Scientist: The target is a cupin from Alphaproteobacteria: MCGAHNQDDTNLATGTLQVDDERVRITRYDFQPGQETGWHRHEYPYAVVPLVDGTLRIVDAQGEKLVPLSAGISYSRPAGVEHNVFNGGQAHMAFVEVEMKG

The starting nanobody, numbered sequentially rather than by an antibody scheme, is: EVQLLESGGGEVQPGGSLRLSCAASGFTLSDYFLSWYRQAPGKQREWVSTILINGRALYAESVKGRFTISRDNAKNTLYLQMSSLRAEDTAVYYCAASKYMGEDDSDMDYWGQGTLVTVKP

The predicted pose of the binder on its target:
Amino acid sequence: MCGAHNQDDTNLATGTLQVDDERVRITRYDFQPGQETGWHRHEYPYAVVPLVDGTLRIVDAQGEKLVPLSAGISYSRPAGVEHNVFNGGQAHMAFVEVEMKG
Amino acid sequence: EVQLLESGGGEVQPGGSLRLSCAASGFTLSDYFLSWYRQAPGKQREWVSTILINGRALYAESVKGRFTISRDNAKNTLYLQMSSLRAEDTAVYYCAASKYMGEDDSDMDYWGQGTLVTVKP
């Protein structure tokens, strides 16, 4: 018997793994307003590919910031980034994260 | 030399309007993502608005509907038209330019020195 799985009593975004091979790991994240990734550290350098316009609220050791996203306007981040990422807007947020394993 | 120089700040009553300008020299504004940030005393600098290279504008929720970002390519100048100003809009306003989008202040290629906006209580 599977143990209790607690789906909606967390405020976590939904991660959908799309690719995980020797070169890359690609995950789509979907956030309802106010949802969060939870605190995590990136093992690999990665790119963020927004699927919609919106705003992230990013919390790290230095504080928090609002980051605008525009659909199709990508950016990259180094390995070792450690933070919690929230949907900072009032609409559904989605982006694809491409981790580069080297 | 590359510079961004803000102007147009000042004191204003609640509900008032101001237009901030940011004149660029040493580079072409239309090749960059252009942003306004603001910093109130004792607070972290926060994002206000961005105009994309293709001309689309993005706004923080706290200013949407009240502020309008625009640029004049012929004058190489970025603008922020602010209306319906509130006490919480009091801050030093900075313009910034970046060749690429990013998440950090270090991703900006150029920053202005700031212009103070004070909305009287």

Colleague: Every structure and outcome here comes from computational prediction, not from an assay.

Scientist: The first mutant is Arg56→Thr/Gly102→Ala. The binder's Arg56, in CDR2, forms a salt bridge with target Asp53, while Gly102, in CDR3, grazes target Val67 and Tyr75. Does the pair improve recognition of the target?

Colleague: No, predicted recognition worsens. Thr56 only brushes target Ser70, and Ala102 makes no lasting contact. The binder's Leu52 and Leu58 lose their packing, and its Glu103 loses a backbone hydrogen bond to target Lys65. New contacts from binder Met101 to target Tyr75 and binder Asp107 to target Arg77 apparently don't compensate. The missing salt bridge is a plausible cause, though the changes can't be separated.

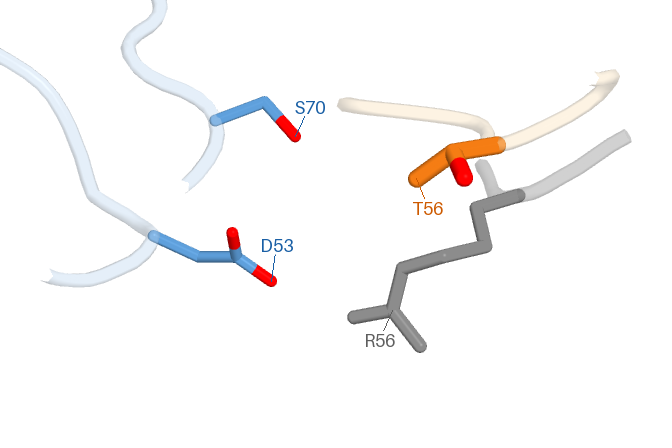
Arg56→Thr beside target Asp53 and Ser70, with the old side chain gray, the new one orange and target residues blue. These views use one predicted model apiece and draw its polar contacts as dashes; only those that persist from model to model count as bonds in the text.

Scientist: I'm deciding whether to order Arg56→Tyr, which replaces that same partner of target Asp53. Does it bind better or worse than the current lead, our starting design?

Colleague: Worse; predicted binding drops sharply. The nanobody can no longer be placed reliably on the target. Tyrosine offers bulk and a hydroxyl but no positive charge, which suggests that the charge matters opposite the aspartate.

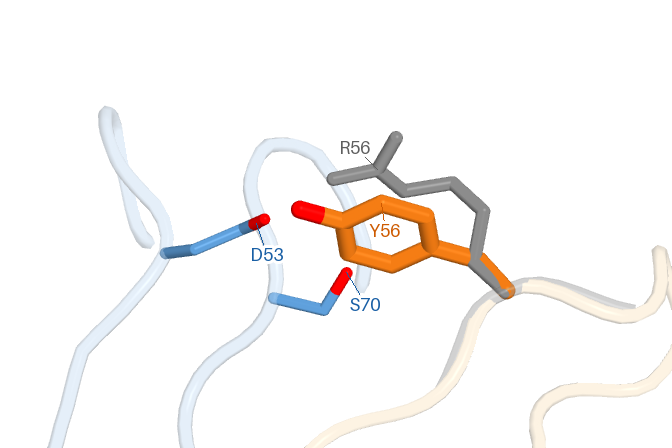
Arg56→Tyr laid onto the earlier design's pose, with target Asp53 and Ser70.

Scientist: Take Leu29→Phe/Glu103→Asp. Leu29, in CDR1, has no consistent target contact. Glu103, in CDR3, lies against target Ile58, Val67, Tyr75 and Arg77, hydrogen-bonding to that tyrosine and forming a salt bridge with that arginine, while its backbone bonds to target Lys65. Is this mutant a stronger binder than the current lead?

Colleague: No, it's predicted to be far weaker, with no trustworthy bound arrangement. Aspartate keeps the charge but is one carbon shorter, so it may fall short of those partners. The phenylalanine could also disturb CDR1.

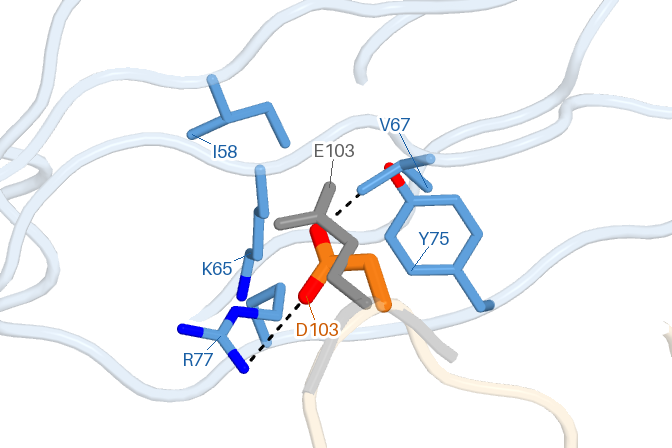
Glu103→Asp with target Ile58, Lys65, Val67, Tyr75 and Arg77.

Scientist: Does Glu103→Trp alone, replacing the glutamate bonded to target Tyr75 and Arg77, make this a better binder?

Colleague: No, a worse one in the prediction. Trp103 rests against target Lys65, Val67 and Tyr75, but the salt bridge and hydrogen bonds disappear, as does the packing by binder Leu52 and Leu58. A broad aromatic surface seems a poor substitute for a well-placed carboxylate.

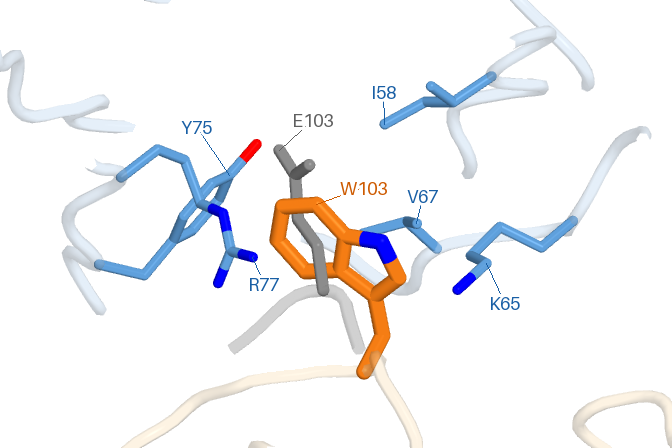
Glu103→Trp with target Ile58, Lys65, Val67, Tyr75 and Arg77.

Scientist: The binder's Met101, in CDR3, sits against target Pro68 and Ile73. Evaluate Met101→Tyr: better binder, worse binder, or equivalent?

Colleague: A much worse binder, as modelled. Its placement is too uncertain to read contacts from. Perhaps a rigid ring with a polar tip can't fit where flexible methionine adapts to a hydrophobic surface.

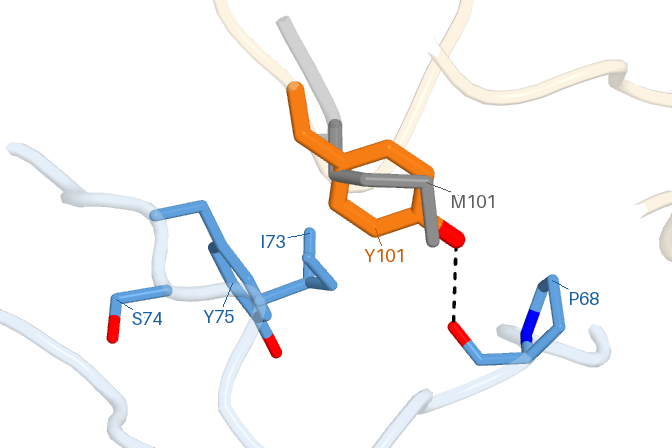
Met101→Tyr with target Pro68, Ile73, Ser74 and Tyr75.

Scientist: In the binder, Leu52 of CDR2 touches target Ser70, and Asp104 of CDR3 forms salt bridges with target Lys65 and Arg77. Is Leu52→Ala/Asp104→Tyr harmful or helpful?

Colleague: Very harmful, apparently, and no convincing complex is predicted. Tyrosine removes a negative charge between two positive target residues, while alanine shrinks a packing side chain. Either or both could be responsible.

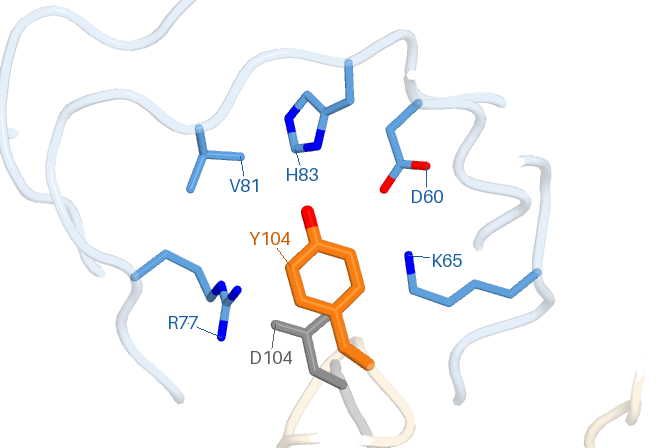
Asp104→Tyr with target Asp60, Lys65, Arg77, Val81 and His83.

Scientist: Gly102→Trp/Glu103→Asp alters the glycine skimming target Val67 and Tyr75 and the glutamate paired with target Arg77. Does it confer improved recognition?

Colleague: No, predicted recognition worsens greatly, leaving no dependable binding mode. Both mutants carrying Asp103 fare badly, which fits a need for glutamate's reach. Neither isolates that change, though, and here the bulky tryptophan might distort the loop.

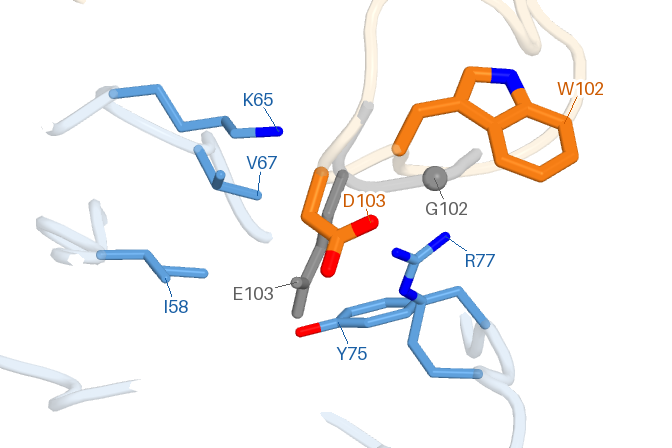
Gly102→Trp/Glu103→Asp with target Ile58, Lys65, Val67, Tyr75 and Arg77.

Scientist: Suppose I order just Gly102→Ile, at that glancing contact with target Val67 and Tyr75. Does it bind better or worse than the current lead?

Colleague: Neither, it's predicted to be about the same, so the starting design stays. Ile102 has no steady partner. Binder Glu103 loses its backbone bond to target Lys65, while binder Asp107 gains a salt bridge with target Arg77. These may offset each other, and the position evidently has room for a branched side chain.

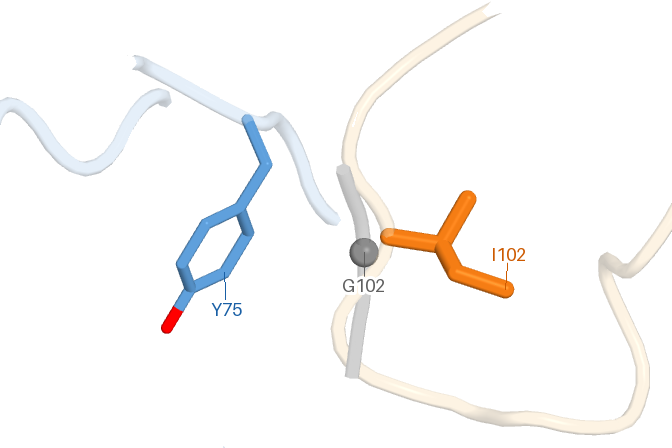
Gly102→Ile with target Tyr75.

Scientist: Leu52→His/Gly102→Val changes that glycine along with the leucine touching target Ser70. Is this mutant a stronger binder than the current lead?

Colleague: Yes, it's predicted to be stronger, and it becomes the current lead. His52 lies against target Ile73. Binder Arg56 gains a hydrogen bond to the backbone of target Ala71, and binder Leu58 now reaches target Ser70. Val102 holds no contact, and binder Glu103 again loses its backbone bond. The gains cluster in CDR2, hinting that histidine seats that loop better, but this pair alone can't assign the credit.

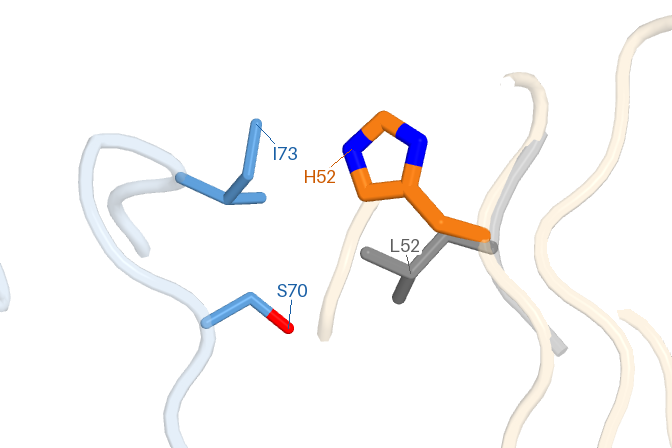
Leu52→His with target Ser70 and Ile73.

Scientist: The binder's Arg56 now holds both target Asp53 and the backbone of target Ala71. Does Arg56→Gln make a better binder?

Colleague: No, a far worse one by prediction. Gln56 hydrogen-bonds to target Asp53, but the salt bridge and backbone bond are gone. Binder Leu58 also leaves target Asp53 and Ser70, although binder Met101 picks up target Tyr75. A neutral hydrogen bond probably can't replace the charge pair.

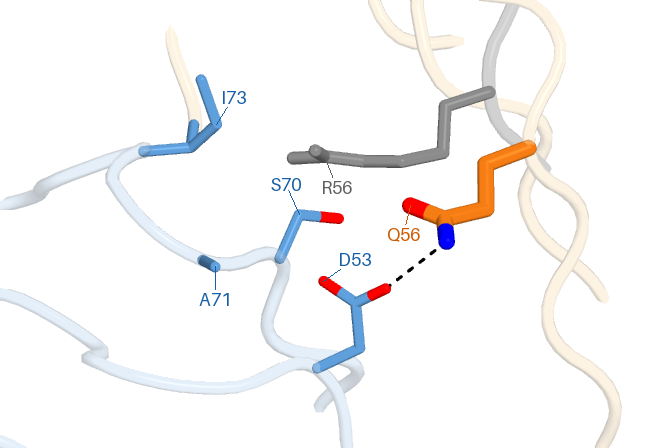
Arg56→Gln with target Asp53, Ser70, Ala71 and Ile73.

Scientist: That Leu58, in CDR2, leans on target Asp53 and Ser70 in the current lead. Evaluate Leu58→Ser: better, worse, or equivalent?

Colleague: A better binder, as computed, so Ser58 joins His52 and Val102 in the current lead. The serine merely grazes target Pro68, but its neighbours rearrange. Binder His52 moves from target Ile73 to Pro68 and Ser70, and binder Ile53 meets target Ile73 as binder Met101 leaves it. Binder Arg56 gives up its bond to target Ala71. Removing a bulky hydrophobic group beside polar residues may let CDR2 settle more comfortably.

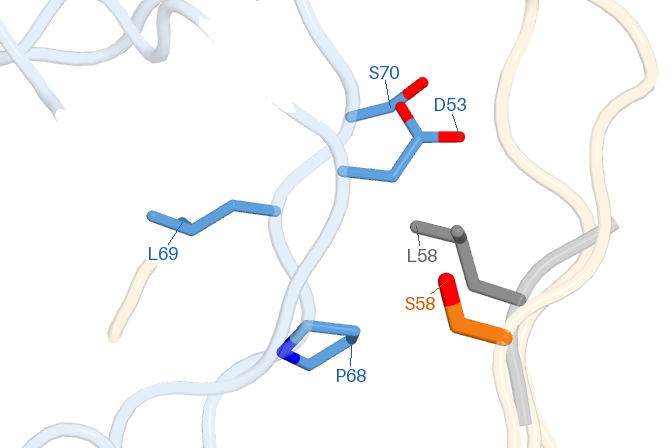
Leu58→Ser with target Asp53, Pro68, Leu69 and Ser70.

Scientist: Given how lightly that serine meets target Pro68, is Ser58→Asp harmful or helpful?

Colleague: Strongly harmful, the prediction suggests. Asp58 presses against target Pro68, and binder His52 trades packing for a hydrogen bond at target Ser70. Binder Asn54 loses its own hydrogen bond to that serine, and binder Ile53 leaves target Ile73. A negative charge near target Asp53 may be repelled and unsettle the loop.

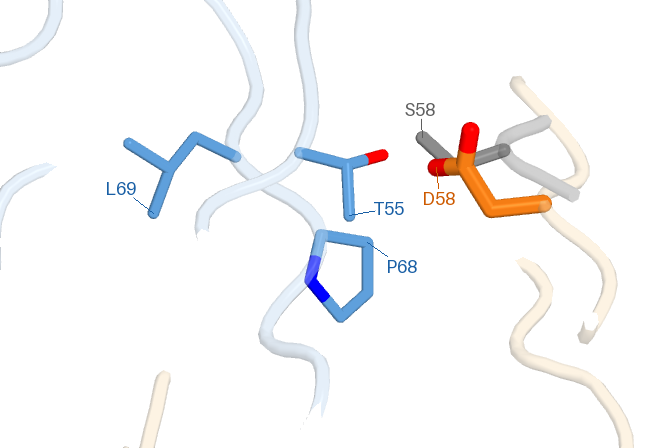
Ser58→Asp with target Thr55, Pro68 and Leu69.

Scientist: In the current lead, Arg56 lies against target Asp53 and keeps the salt bridge. Does Arg56→Lys confer improved recognition?

Colleague: Yes, predicted recognition improves, and Lys56 is carried into the current lead. It preserves the salt bridge that threonine, tyrosine and glutamine can't make, supporting a need for positive charge. No new contact appears to explain its advantage over arginine.

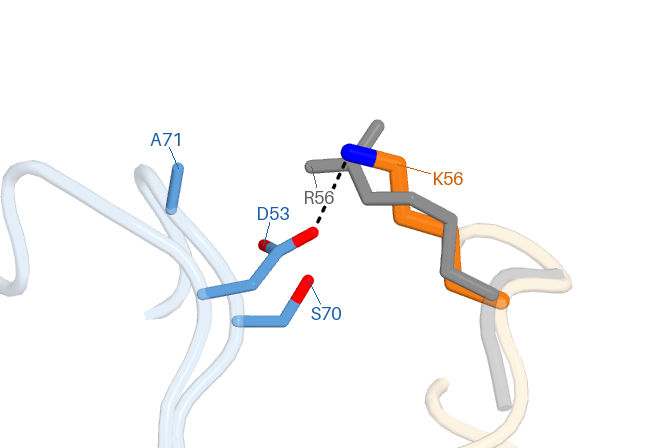
Arg56→Lys with target Asp53, Ser70 and Ala71.

Scientist: The binder's His52 now nestles against target Pro68, Leu69 and Ser70. I'm considering ordering His52→Leu, which restores the original residue. Does it bind better or worse than the current lead?

Colleague: Worse; expected binding drops steeply. Leu52 only skims target Ser70 and Ile73. Binder Asn54 loses its hold on both, and the framework's Trp47 leaves target Leu66, though binder Met101 regains target Ile73. This isolates histidine's value in this background. Its flat, polar ring probably fits the surface and helps position its neighbours.

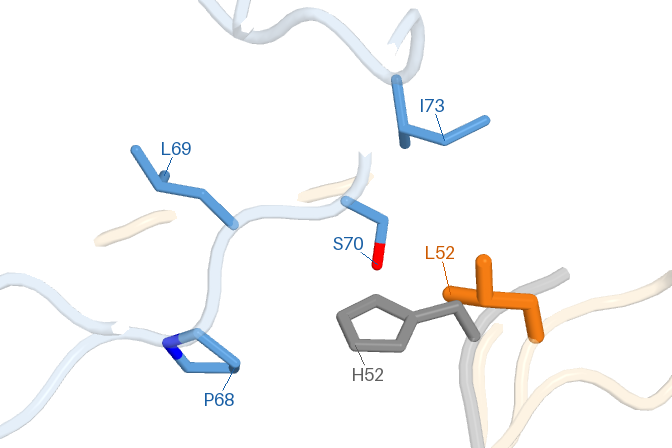
His52→Leu with target Pro68, Leu69, Ser70 and Ile73.

Scientist: What about His52→Asn, at the same contact with target Pro68, Leu69 and Ser70? Is it stronger than the current lead?

Colleague: No, it's modelled as weaker. Asn52 hydrogen-bonds to target Ser70 and touches target Ile73, but binder Asn54 loses those very contacts, and binder Asp104 loses its salt bridge with target Arg77. Polarity without the ring seems to reproduce only part of histidine's role.

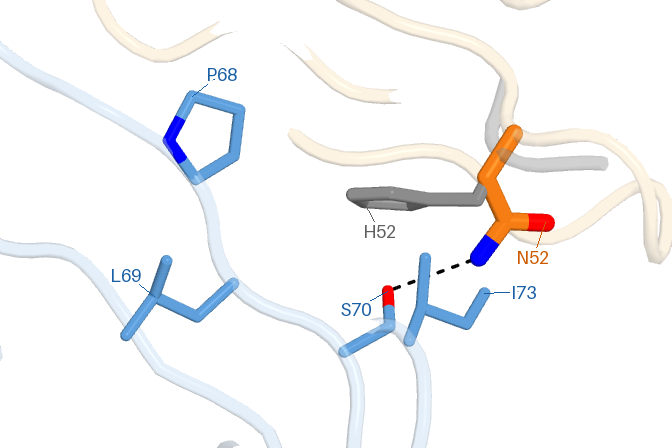
His52→Asn with target Pro68, Leu69, Ser70 and Ile73.

Scientist: Ser58→Arg/Glu103→Gln replaces the serine grazing target Pro68 and the glutamate bonded to target Tyr75 and Arg77. Does it make a better binder?

Colleague: No, a much worse one is predicted. Gln103 keeps the packing and hydrogen-bonds to both partners, but has no salt bridge. Arg58 lies against target Gly54 and bonds to the backbones of target Gly54 and Leu69. Binder His52 leaves target Pro68 and Leu69, and hydrogen-bonds to target Ser70 in place of binder Asn54. Lost charge, crowding of CDR2 or both could outweigh the new bonds.

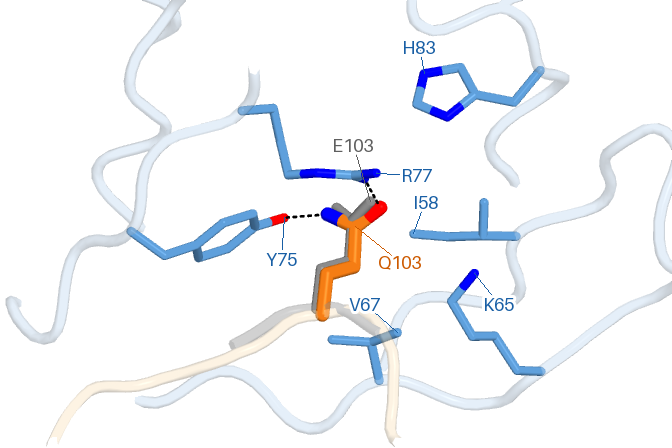
Glu103→Gln with target Ile58, Lys65, Val67, Tyr75, Arg77 and His83.

Scientist: Which design comes out best overall?

Colleague: The one carrying Leu52→His/Arg56→Lys/Leu58→Ser/Gly102→Val. It's predicted to bind far better than the start, with a confidently modelled interface. Its sequence is: EVQLLESGGGEVQPGGSLRLSCAASGFTLSDYFLSWYRQAPGKQREWVSTIHINGKASYAESVKGRFTISRDNAKNTLYLQMSSLRAEDTAVYYCAASKYMVEDDSDMDYWGQGTLVTVKP

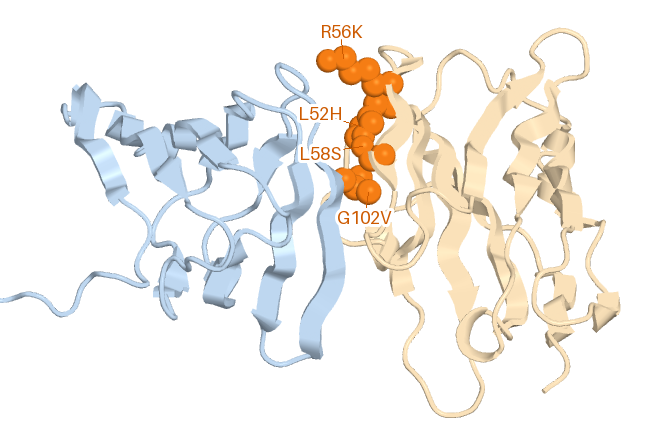
The whole final complex, with the target pale blue, the binder pale orange and the side chains that differ from the start as orange spheres.

Scientist: So what does this target want from a binder?

Colleague: The predictions favor complementary charges at two sites. In CDR3, Glu103 supplies a long acidic side chain that reaches target Tyr75 and Arg77, and Asp104 pairs with target Lys65 and Arg77. In CDR2, position 56 calls for a positive charge opposite target Asp53, preferably lysine.

Between those sites, they favor a close fit along the target stretch from Leu66 to Tyr75. The binder provides it with histidine at 52, Asn54 bonding to target Ser70, a small neutral serine at 58 and flexible methionine at 101. Its Phe33, Trp47 and Thr50 add packing, and its Gln44 bonds to the backbone of target Gln62, though these and Asn54 go unvaried. Binder position 102 accepts valine or isoleucine without needing a contact.

The predictions argue against a neutral residue at 56, aspartate at 58, leucine or asparagine at 52, tyrosine at 101 and tryptophan at 103. Shortening Glu103, turning it into an amide, replacing Asp104 and putting arginine at 58 also look risky, although that evidence comes only from paired changes.